Engineer: What surface does our nanobody cover on this winged helix-turn-helix protein from Actinomycetes?

The target is: MGRRPEVFVRPLEPEQAQRLVKVTRSTRDRVRSRRAGIVLASVQGRSARDIAVMFAATDSHLREVIHAFNDLGVRSLGPQMQRRPTA

The starting binder is: QVQLQESGGGLVQAGGSLRLSCAASGRYFNLKDFGWYRQAPGKEREFVATIAVDRETKYADSVKGRFTISRDNAKNTVYLQMNSLKPEDTAVYYCAAKLYNPFATGRYESEYDYWGQGTQVTVSS

Computed backbone of the complex, before any changes:
Amino acid sequence: MGRRPEVFVRPLEPEQAQRLVKVTRSTRDRVRSRRAGIVLASVQGRSARDIAVMFAATDSHLREVIHAFNDLGVRSLGPQMQRRPTA
Amino acid sequence: QVQLQESGGGLVQAGGSLRLSCAASGRYFNLKDFGWYRQAPGKEREFVATIAVDRETKYADSVKGRFTISRDNAKNTVYLQMNSLKPEDTAVYYCAAKLYNPFATGRYESEYDYWGQGTQVTVSS
């Protein structure tokens, strides 16, 4: 049997898809752009494994991005919160 | 998972117009990039036009100002409007598709995973 069940982004309306495409083209906010790319790949039916290779990301990060988007929509993409300060 | 079927080709006099259609099947038409390529007898297949998911378009220099690529997401169809046709436009025209990939440019044949069977366009002098 292998891995846990796949998680996928819910179906998108055309307007949402176009918004995400525009976000992926931004060079100013790489984290937001990366998350939008993950969302678009998932909604197109790519497996978490394929997305992980495509984006050089972990399974847990991909699941986190997908779940957050399904919960909060485009607002889940950003602005990116800073990592907690080291110390 | 994507099947493409071109139509609208035919014989036309120089200076005339044709509109090619490409009907696409499969999921998420609105998340695919599409292109038109053409191949004249004895020549390599060459880029003609591409249209992205956000409708951004790019054209080969040889067709700029004469050809217009468009998409109708409601009909799952891509179009190539060809005006001011010349004998050198004679070729088999292919519709091509790829899943949207933000790292791709849309200009290279190798980026496209799905291809139609082609439609013949013949422009007589």

Analyst: The surface in question is mostly helical and mixes nonpolar and polar side chains. Every structure and binding effect here is a computational prediction, not a measurement. Numbering runs sequentially along each chain, without an antibody scheme. Each step modifies the reference, meaning the best design so far.

Engineer: The start has no reliable placement on the target, so its contacts are unknown. Is Pro102Tyr, in the binder's CDR3 loop, predicted to make binding stronger or weaker?

Analyst: Weaker, so the start remains the reference. The variant's placement is also uncertain, leaving no contacts to explain why.

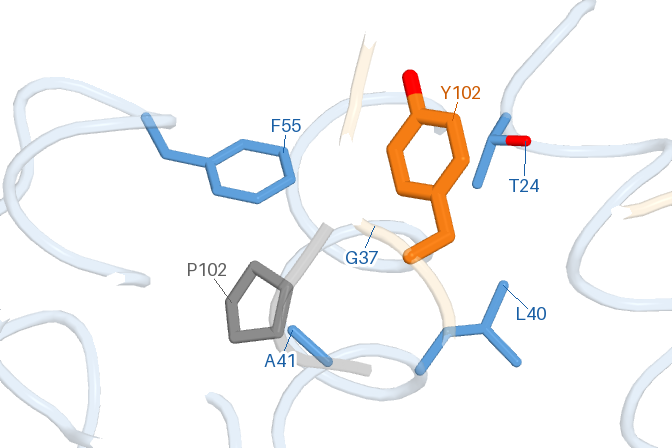
Pro102Tyr is overlaid with the old side chain in gray, the new in orange, and target residues including Thr24 and Phe55 in blue. These views use one predicted model apiece and draw its polar contacts as dashes; the discussion ignores those that don't recur across predictions.

Engineer: Also in CDR3, with the old contacts unknown, is Tyr100Leu a predicted improvement or a regression?

Analyst: A regression, so tyrosine stays. The complex is still too uncertain to supply a reason.

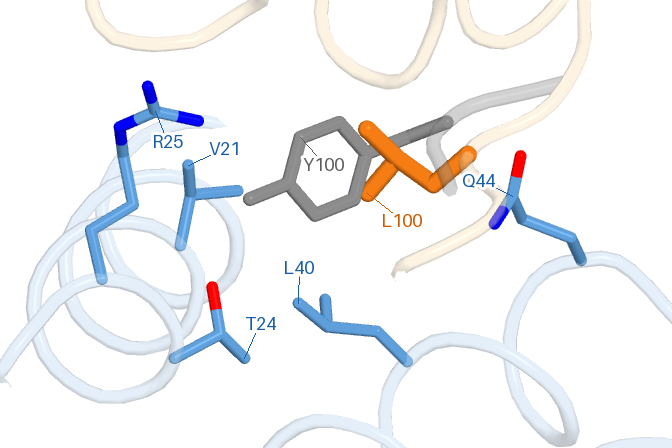
Tyr100Leu is shown with target residues including Val21, Thr24 and Leu40.

Engineer: If the binder carried Leu31Tyr in CDR1, where contacts are equally unknown, would its predicted binding get stronger?

Analyst: No, it would weaken, and leucine stays. Again there is no dependable arrangement to interpret.

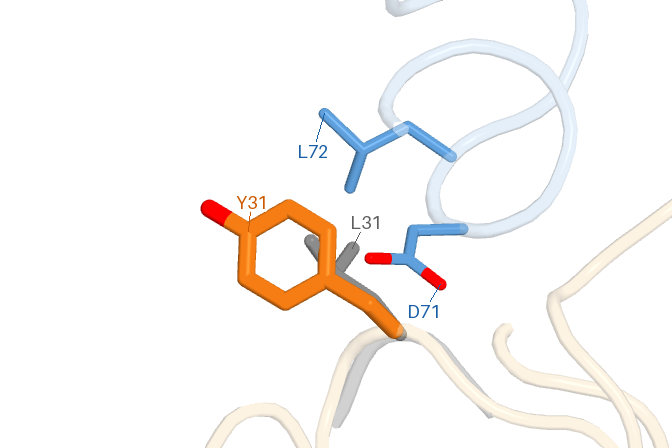
Leu31Tyr is shown as an overlay with target Asp71 and Leu72.

Engineer: Binder Tyr28, in CDR1, has no known partners either. How is Tyr28Leu expected to fare against the reference?

Analyst: It fares better and becomes the reference. The binder now has a credible placement, with its Leu28 against target Val43. A compact aliphatic side chain probably fits that small nonpolar partner better than a bulky phenol.

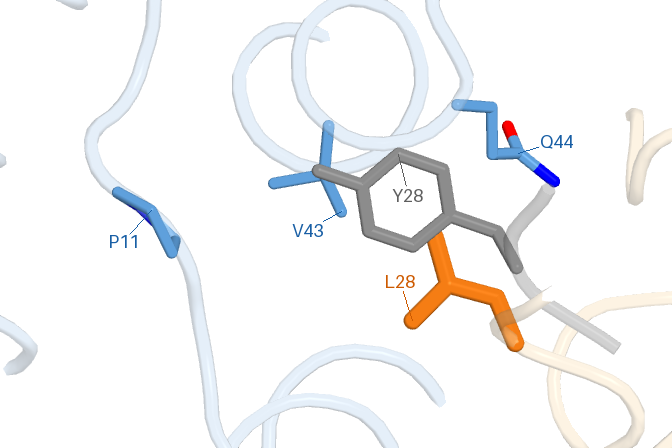
Tyr28Leu is shown with target Pro11, Val43 and Gln44.

Engineer: Binder Arg55, in CDR2, makes no lasting target contact. How does Arg55Lys alter modelled recognition?

Analyst: It is essentially unchanged, so arginine stays. Lysine finds no consistent partner either, and it preserves the positive charge, which may be why little happens.

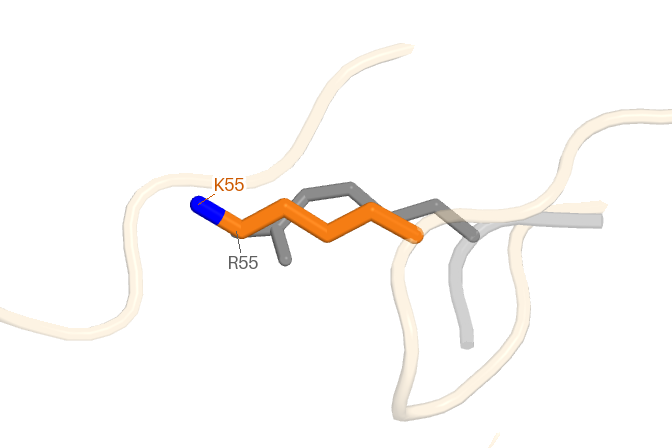
Arg55Lys is shown with no target residue near enough to draw.

Engineer: Binder Tyr100 now lies against target Val21 and Leu40, hydrogen-bonds to Thr24 and has a backbone hydrogen bond to Gln44. Is Tyr100His a stronger or weaker predicted binder?

Analyst: Far weaker, and it is dropped. The binder can no longer be placed reliably. Histidine is smaller and more polar, so it probably cannot cover the nonpolar patch while reaching the threonine.

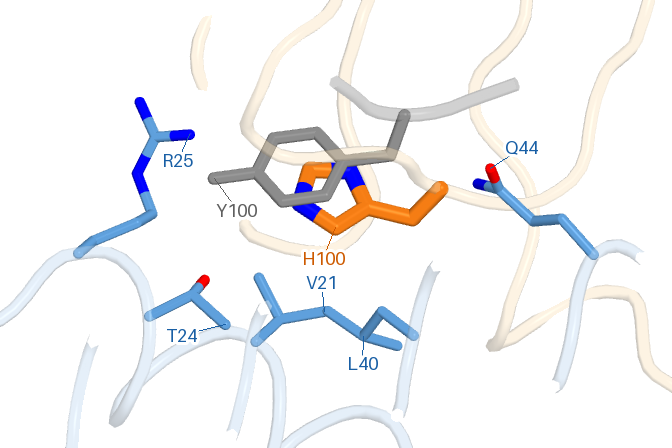
Tyr100His is shown with target residues including Val21, Thr24, Leu40 and Gln44.

Engineer: Tyr100Asp replaces that same tyrosine and its contacts. Which word fits its predicted binding, stronger or weaker?

Analyst: Weaker, by a wide margin, so the reference stands. No trustworthy complex emerges. A short, charged carboxylate is likely costly to pull out of water beside valine and leucine.

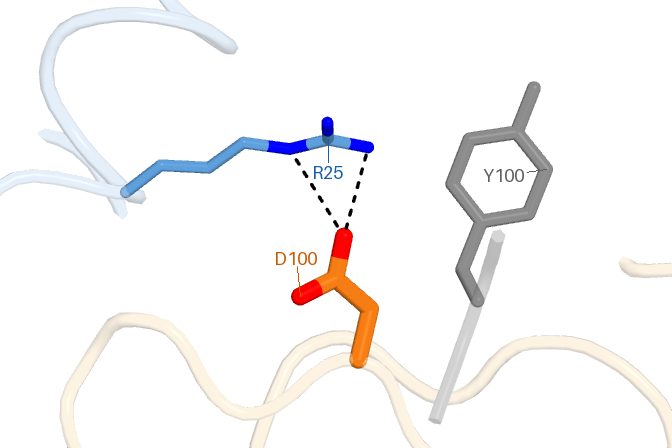
Tyr100Asp is shown as an overlay with target Arg25.

Engineer: Binder Leu31 touches target Ala17 and Leu40, with a backbone hydrogen bond to Gln44. In computed binding, is Leu31Phe an improvement or a regression?

Analyst: A regression, so it is discarded. The placement becomes doubtful. Since tyrosine also loses here, the space may suit a branched side chain better than a ring.

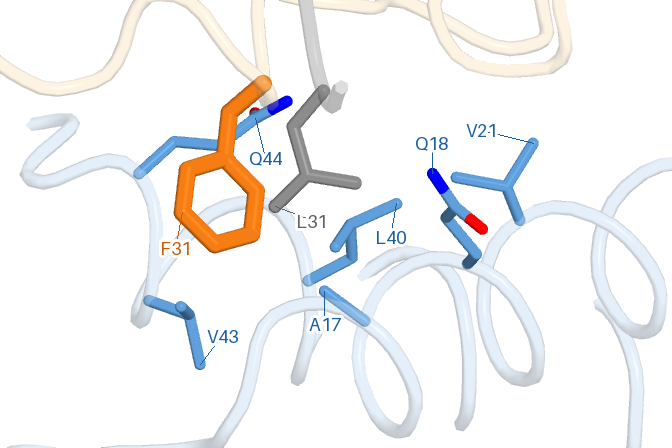
Leu31Phe is shown with target residues including Ala17, Leu40 and Gln44.

Engineer: Binder Asn30, in CDR1, has a backbone hydrogen bond to target Gln18. Would Asn30Arg strengthen predicted binding?

Analyst: No, it would weaken it, and the reference holds. The new contacts are too uncertain to read, though a long, charged side chain may be hard to accommodate there.

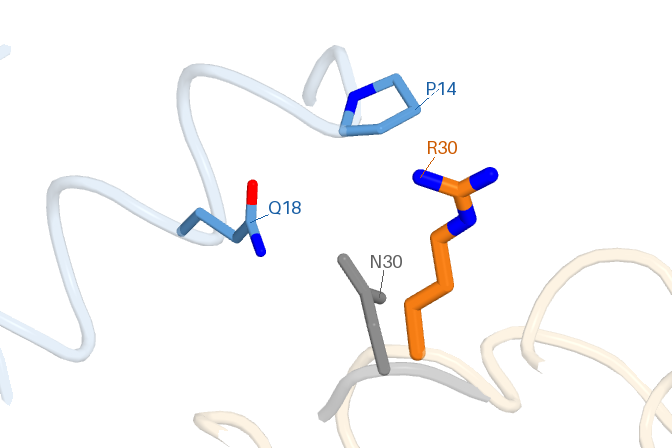
Asn30Arg is shown with target Pro14 and Gln18.

Engineer: Take Asn30Ile + Asp54Tyr + Phe103Leu. Binder Asn30 has that bond to target Gln18, Asp54 in CDR2 rests on and salt-bridges target Arg25, and Phe103 in CDR3 touches target Met54 and Phe55. How does the prediction fare?

Analyst: Better, and all three changes enter the reference. Binder Ile30 meets target Gln18, Tyr54 lies across target Val21 and Arg25, and Leu103 keeps only target Phe55. Broader nonpolar contact may outweigh the lost salt bridge, but no single change can take the credit.

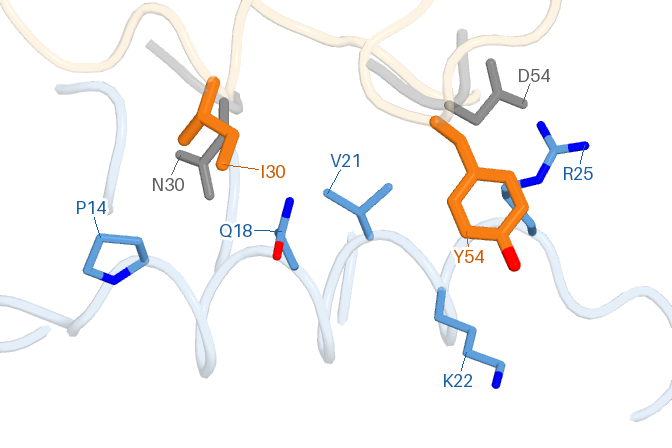
Asp54Tyr and Asn30Ile are shown with target residues including Gln18, Val21 and Arg25.

Engineer: Binder Asp113, in CDR3, has no regular target partner. What does Asp113Ser do to modelled recognition?

Analyst: Recognition improves, and serine is carried forward. It has no regular partner either, so contacts do not explain the gain. An effect on charge or loop shape is possible.

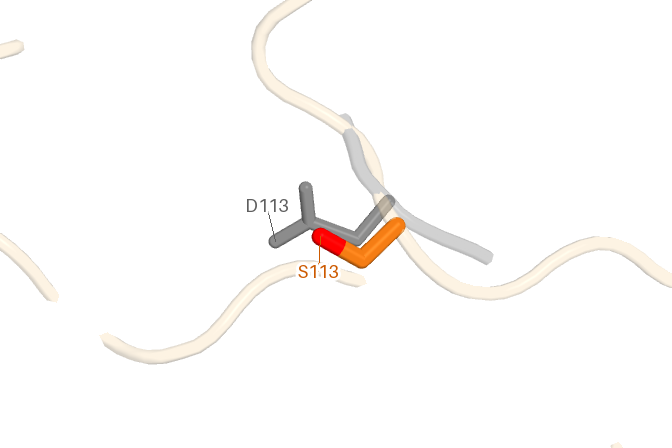
Asp113Ser is shown with no target residue near enough to draw.

Engineer: Consider Leu28Asn + Tyr54Asp + Ser113Asp. Binder Leu28 touches target Val43 and Gln44, Tyr54 covers target Val21 and Arg25, and Ser113 has no lasting contact. Is this a stronger or weaker predicted binder?

Analyst: Weaker, so none is kept. Binder Asn28 hydrogen-bonds to the backbone of target Val43, Asp54 salt-bridges target Arg25, and Asp113 stays unengaged. Those polar bonds may not repay the lost packing, but the step also undoes the favorable serine, so the causes cannot be separated.

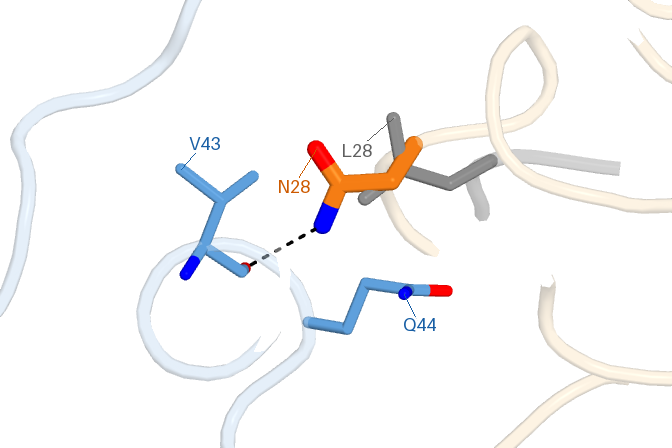
Leu28Asn is shown with target Val43 and Gln44.

Engineer: Now Tyr54Asp + Glu56Asp + Leu103Phe. Binder Tyr54 has the same partners, Glu56 in CDR2 grazes target Arg25, and Leu103 meets target Phe55. Pick the word for expected binding: stronger or weaker?

Analyst: Weaker, and the reference stays. Both aspartates salt-bridge target Arg25, and binder Phe103 touches target Met54 and Phe55. However, binder position 54 loses target Val21, and Pro102 loses target Thr24. Exposed salt bridges compete with water and may be worth less than that packing.

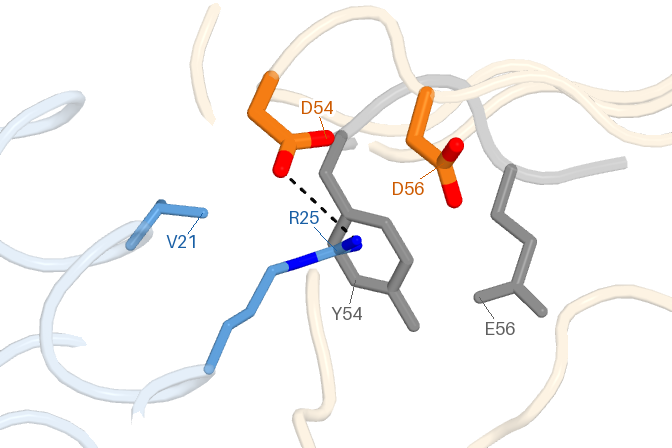
Tyr54Asp and Glu56Asp are shown with target Val21 and Arg25.

Engineer: Binder Leu99, in CDR3, leans on target Gln44 and Arg46. Is Leu99Gln a predicted improvement or a regression?

Analyst: Neither; it performs on par, and leucine stays. Glutamine still touches target Gln44 and hydrogen-bonds to its backbone and to Arg46. These polar partners seem to accept either kind of contact.

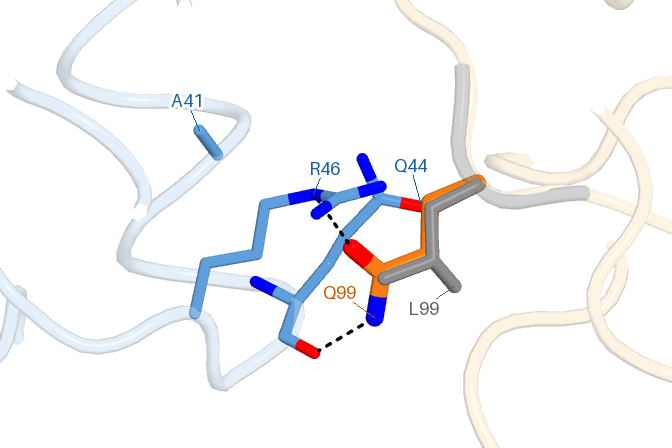
Leu99Gln is shown with target Ala41, Gln44 and Arg46.

Engineer: Binder Tyr54 covers target Val21 and Arg25, Glu56 skims that arginine, and Pro102 sits on target Thr24. With Tyr54Asp + Glu56Asp + Pro102Phe, would predicted binding get stronger?

Analyst: No, it would weaken greatly, so the set is dropped. The binder has no convincing placement. The same aspartates cost less alongside Leu103Phe, which casts suspicion on replacing the compact, loop-stiffening proline. That agrees with Pro102Tyr, although this step does not isolate the change.

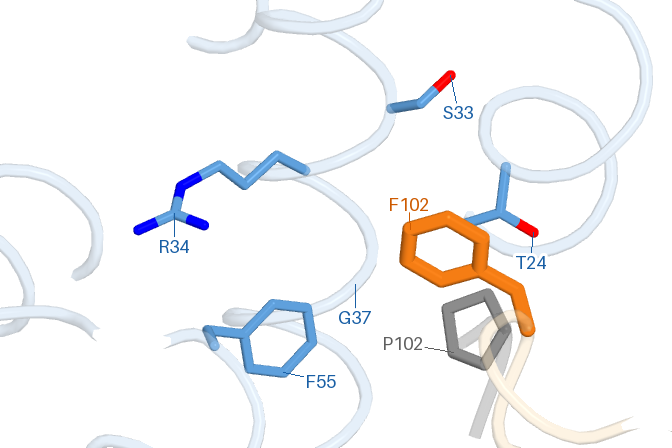
Pro102Phe is shown with target residues including Thr24, Gly37 and Phe55.

Engineer: Binder Tyr100 still engages target Val21, Thr24, Leu40 and Gln44. How does Tyr100Arg fare in the prediction?

Analyst: Far worse, so tyrosine stays. The arrangement becomes unreliable. Arginine has length and hydrogen-bond donors, but its charge and flexibility probably make it a poor substitute for a ring on nonpolar surface.

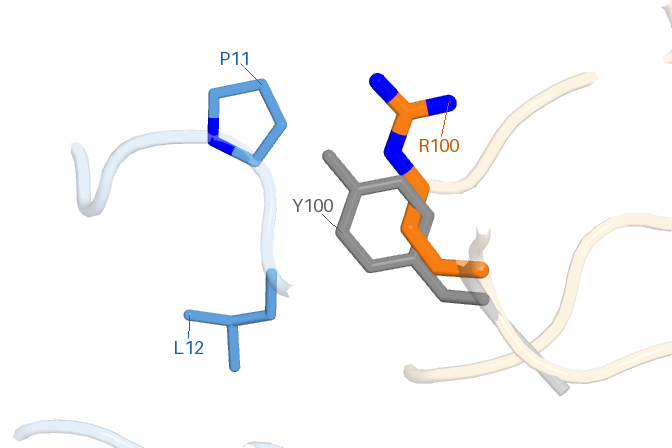
Tyr100Arg is shown as an overlay with target Pro11 and Leu12.

Engineer: Binder Lys32, in CDR1, only brushes target Gln44. How does Lys32Met alter computed recognition?

Analyst: Recognition improves, making this the reference. Methionine has no persistent target contact. Nearby, binder Leu31 gains a backbone hydrogen bond to target Gln44, while Leu28 loses target Val43. The benefit may be indirect, through a small shift in CDR1.

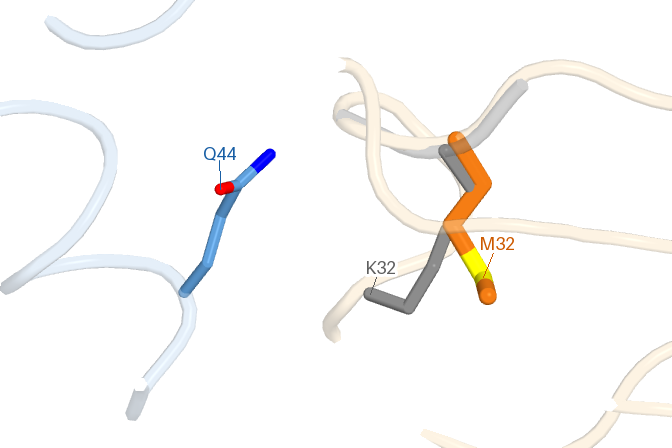
Lys32Met is shown with target Gln44.

Engineer: Which design is best overall?

Analyst: The one carrying Tyr28Leu + Asn30Ile + Lys32Met + Asp54Tyr + Phe103Leu + Asp113Ser. Its predicted binding is far better than the start's, though confidence in its interface is only moderate.

Its sequence is: QVQLQESGGGLVQAGGSLRLSCAASGRLFILMDFGWYRQAPGKEREFVATIAVYRETKYADSVKGRFTISRDNAKNTVYLQMNSLKPEDTAVYYCAAKLYNPLATGRYESEYSYWGQGTQVTVSS

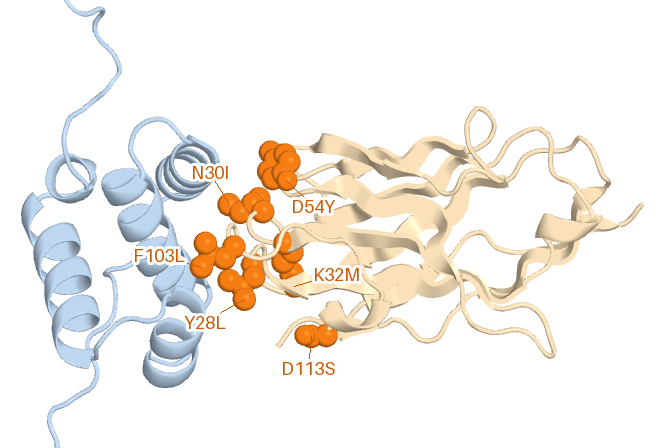
The final complex shows the target in pale blue, the binder in pale orange, and side chains that differ from the start as orange spheres.

Engineer: What does this target want from a binder?

Analyst: The predictions favor largely nonpolar coverage of its helices, supported by hydrogen bonds. The clearest preference is binder Tyr100, which covers target Val21 and Leu40 and bonds to Thr24 and Gln44. Beside it, they favor compact Pro102 against target Thr24, while binder position 99 accepts leucine or glutamine.

In CDR1, they favor leucine at 28, beside target Gln44, and at 31, against target Leu40, Val43 and Gln44. Binder Ile30 ends up on target Pro14, Tyr54 on target Val21 and Arg25, and Leu103 on target Phe55, but these three are supported only as a group. Binder Val53 also touches target Val21, with no alternative tested. Uncharged Met32 and Ser113 help the binder without lasting contacts of their own.

The predictions argue against leucine, histidine or charged residues at binder position 100, aromatic rings at 28, 31 or 102, and arginine at 30. They also disfavor every tested combination that trades binder Tyr54 for aspartate, even those that gain salt bridges to target Arg25.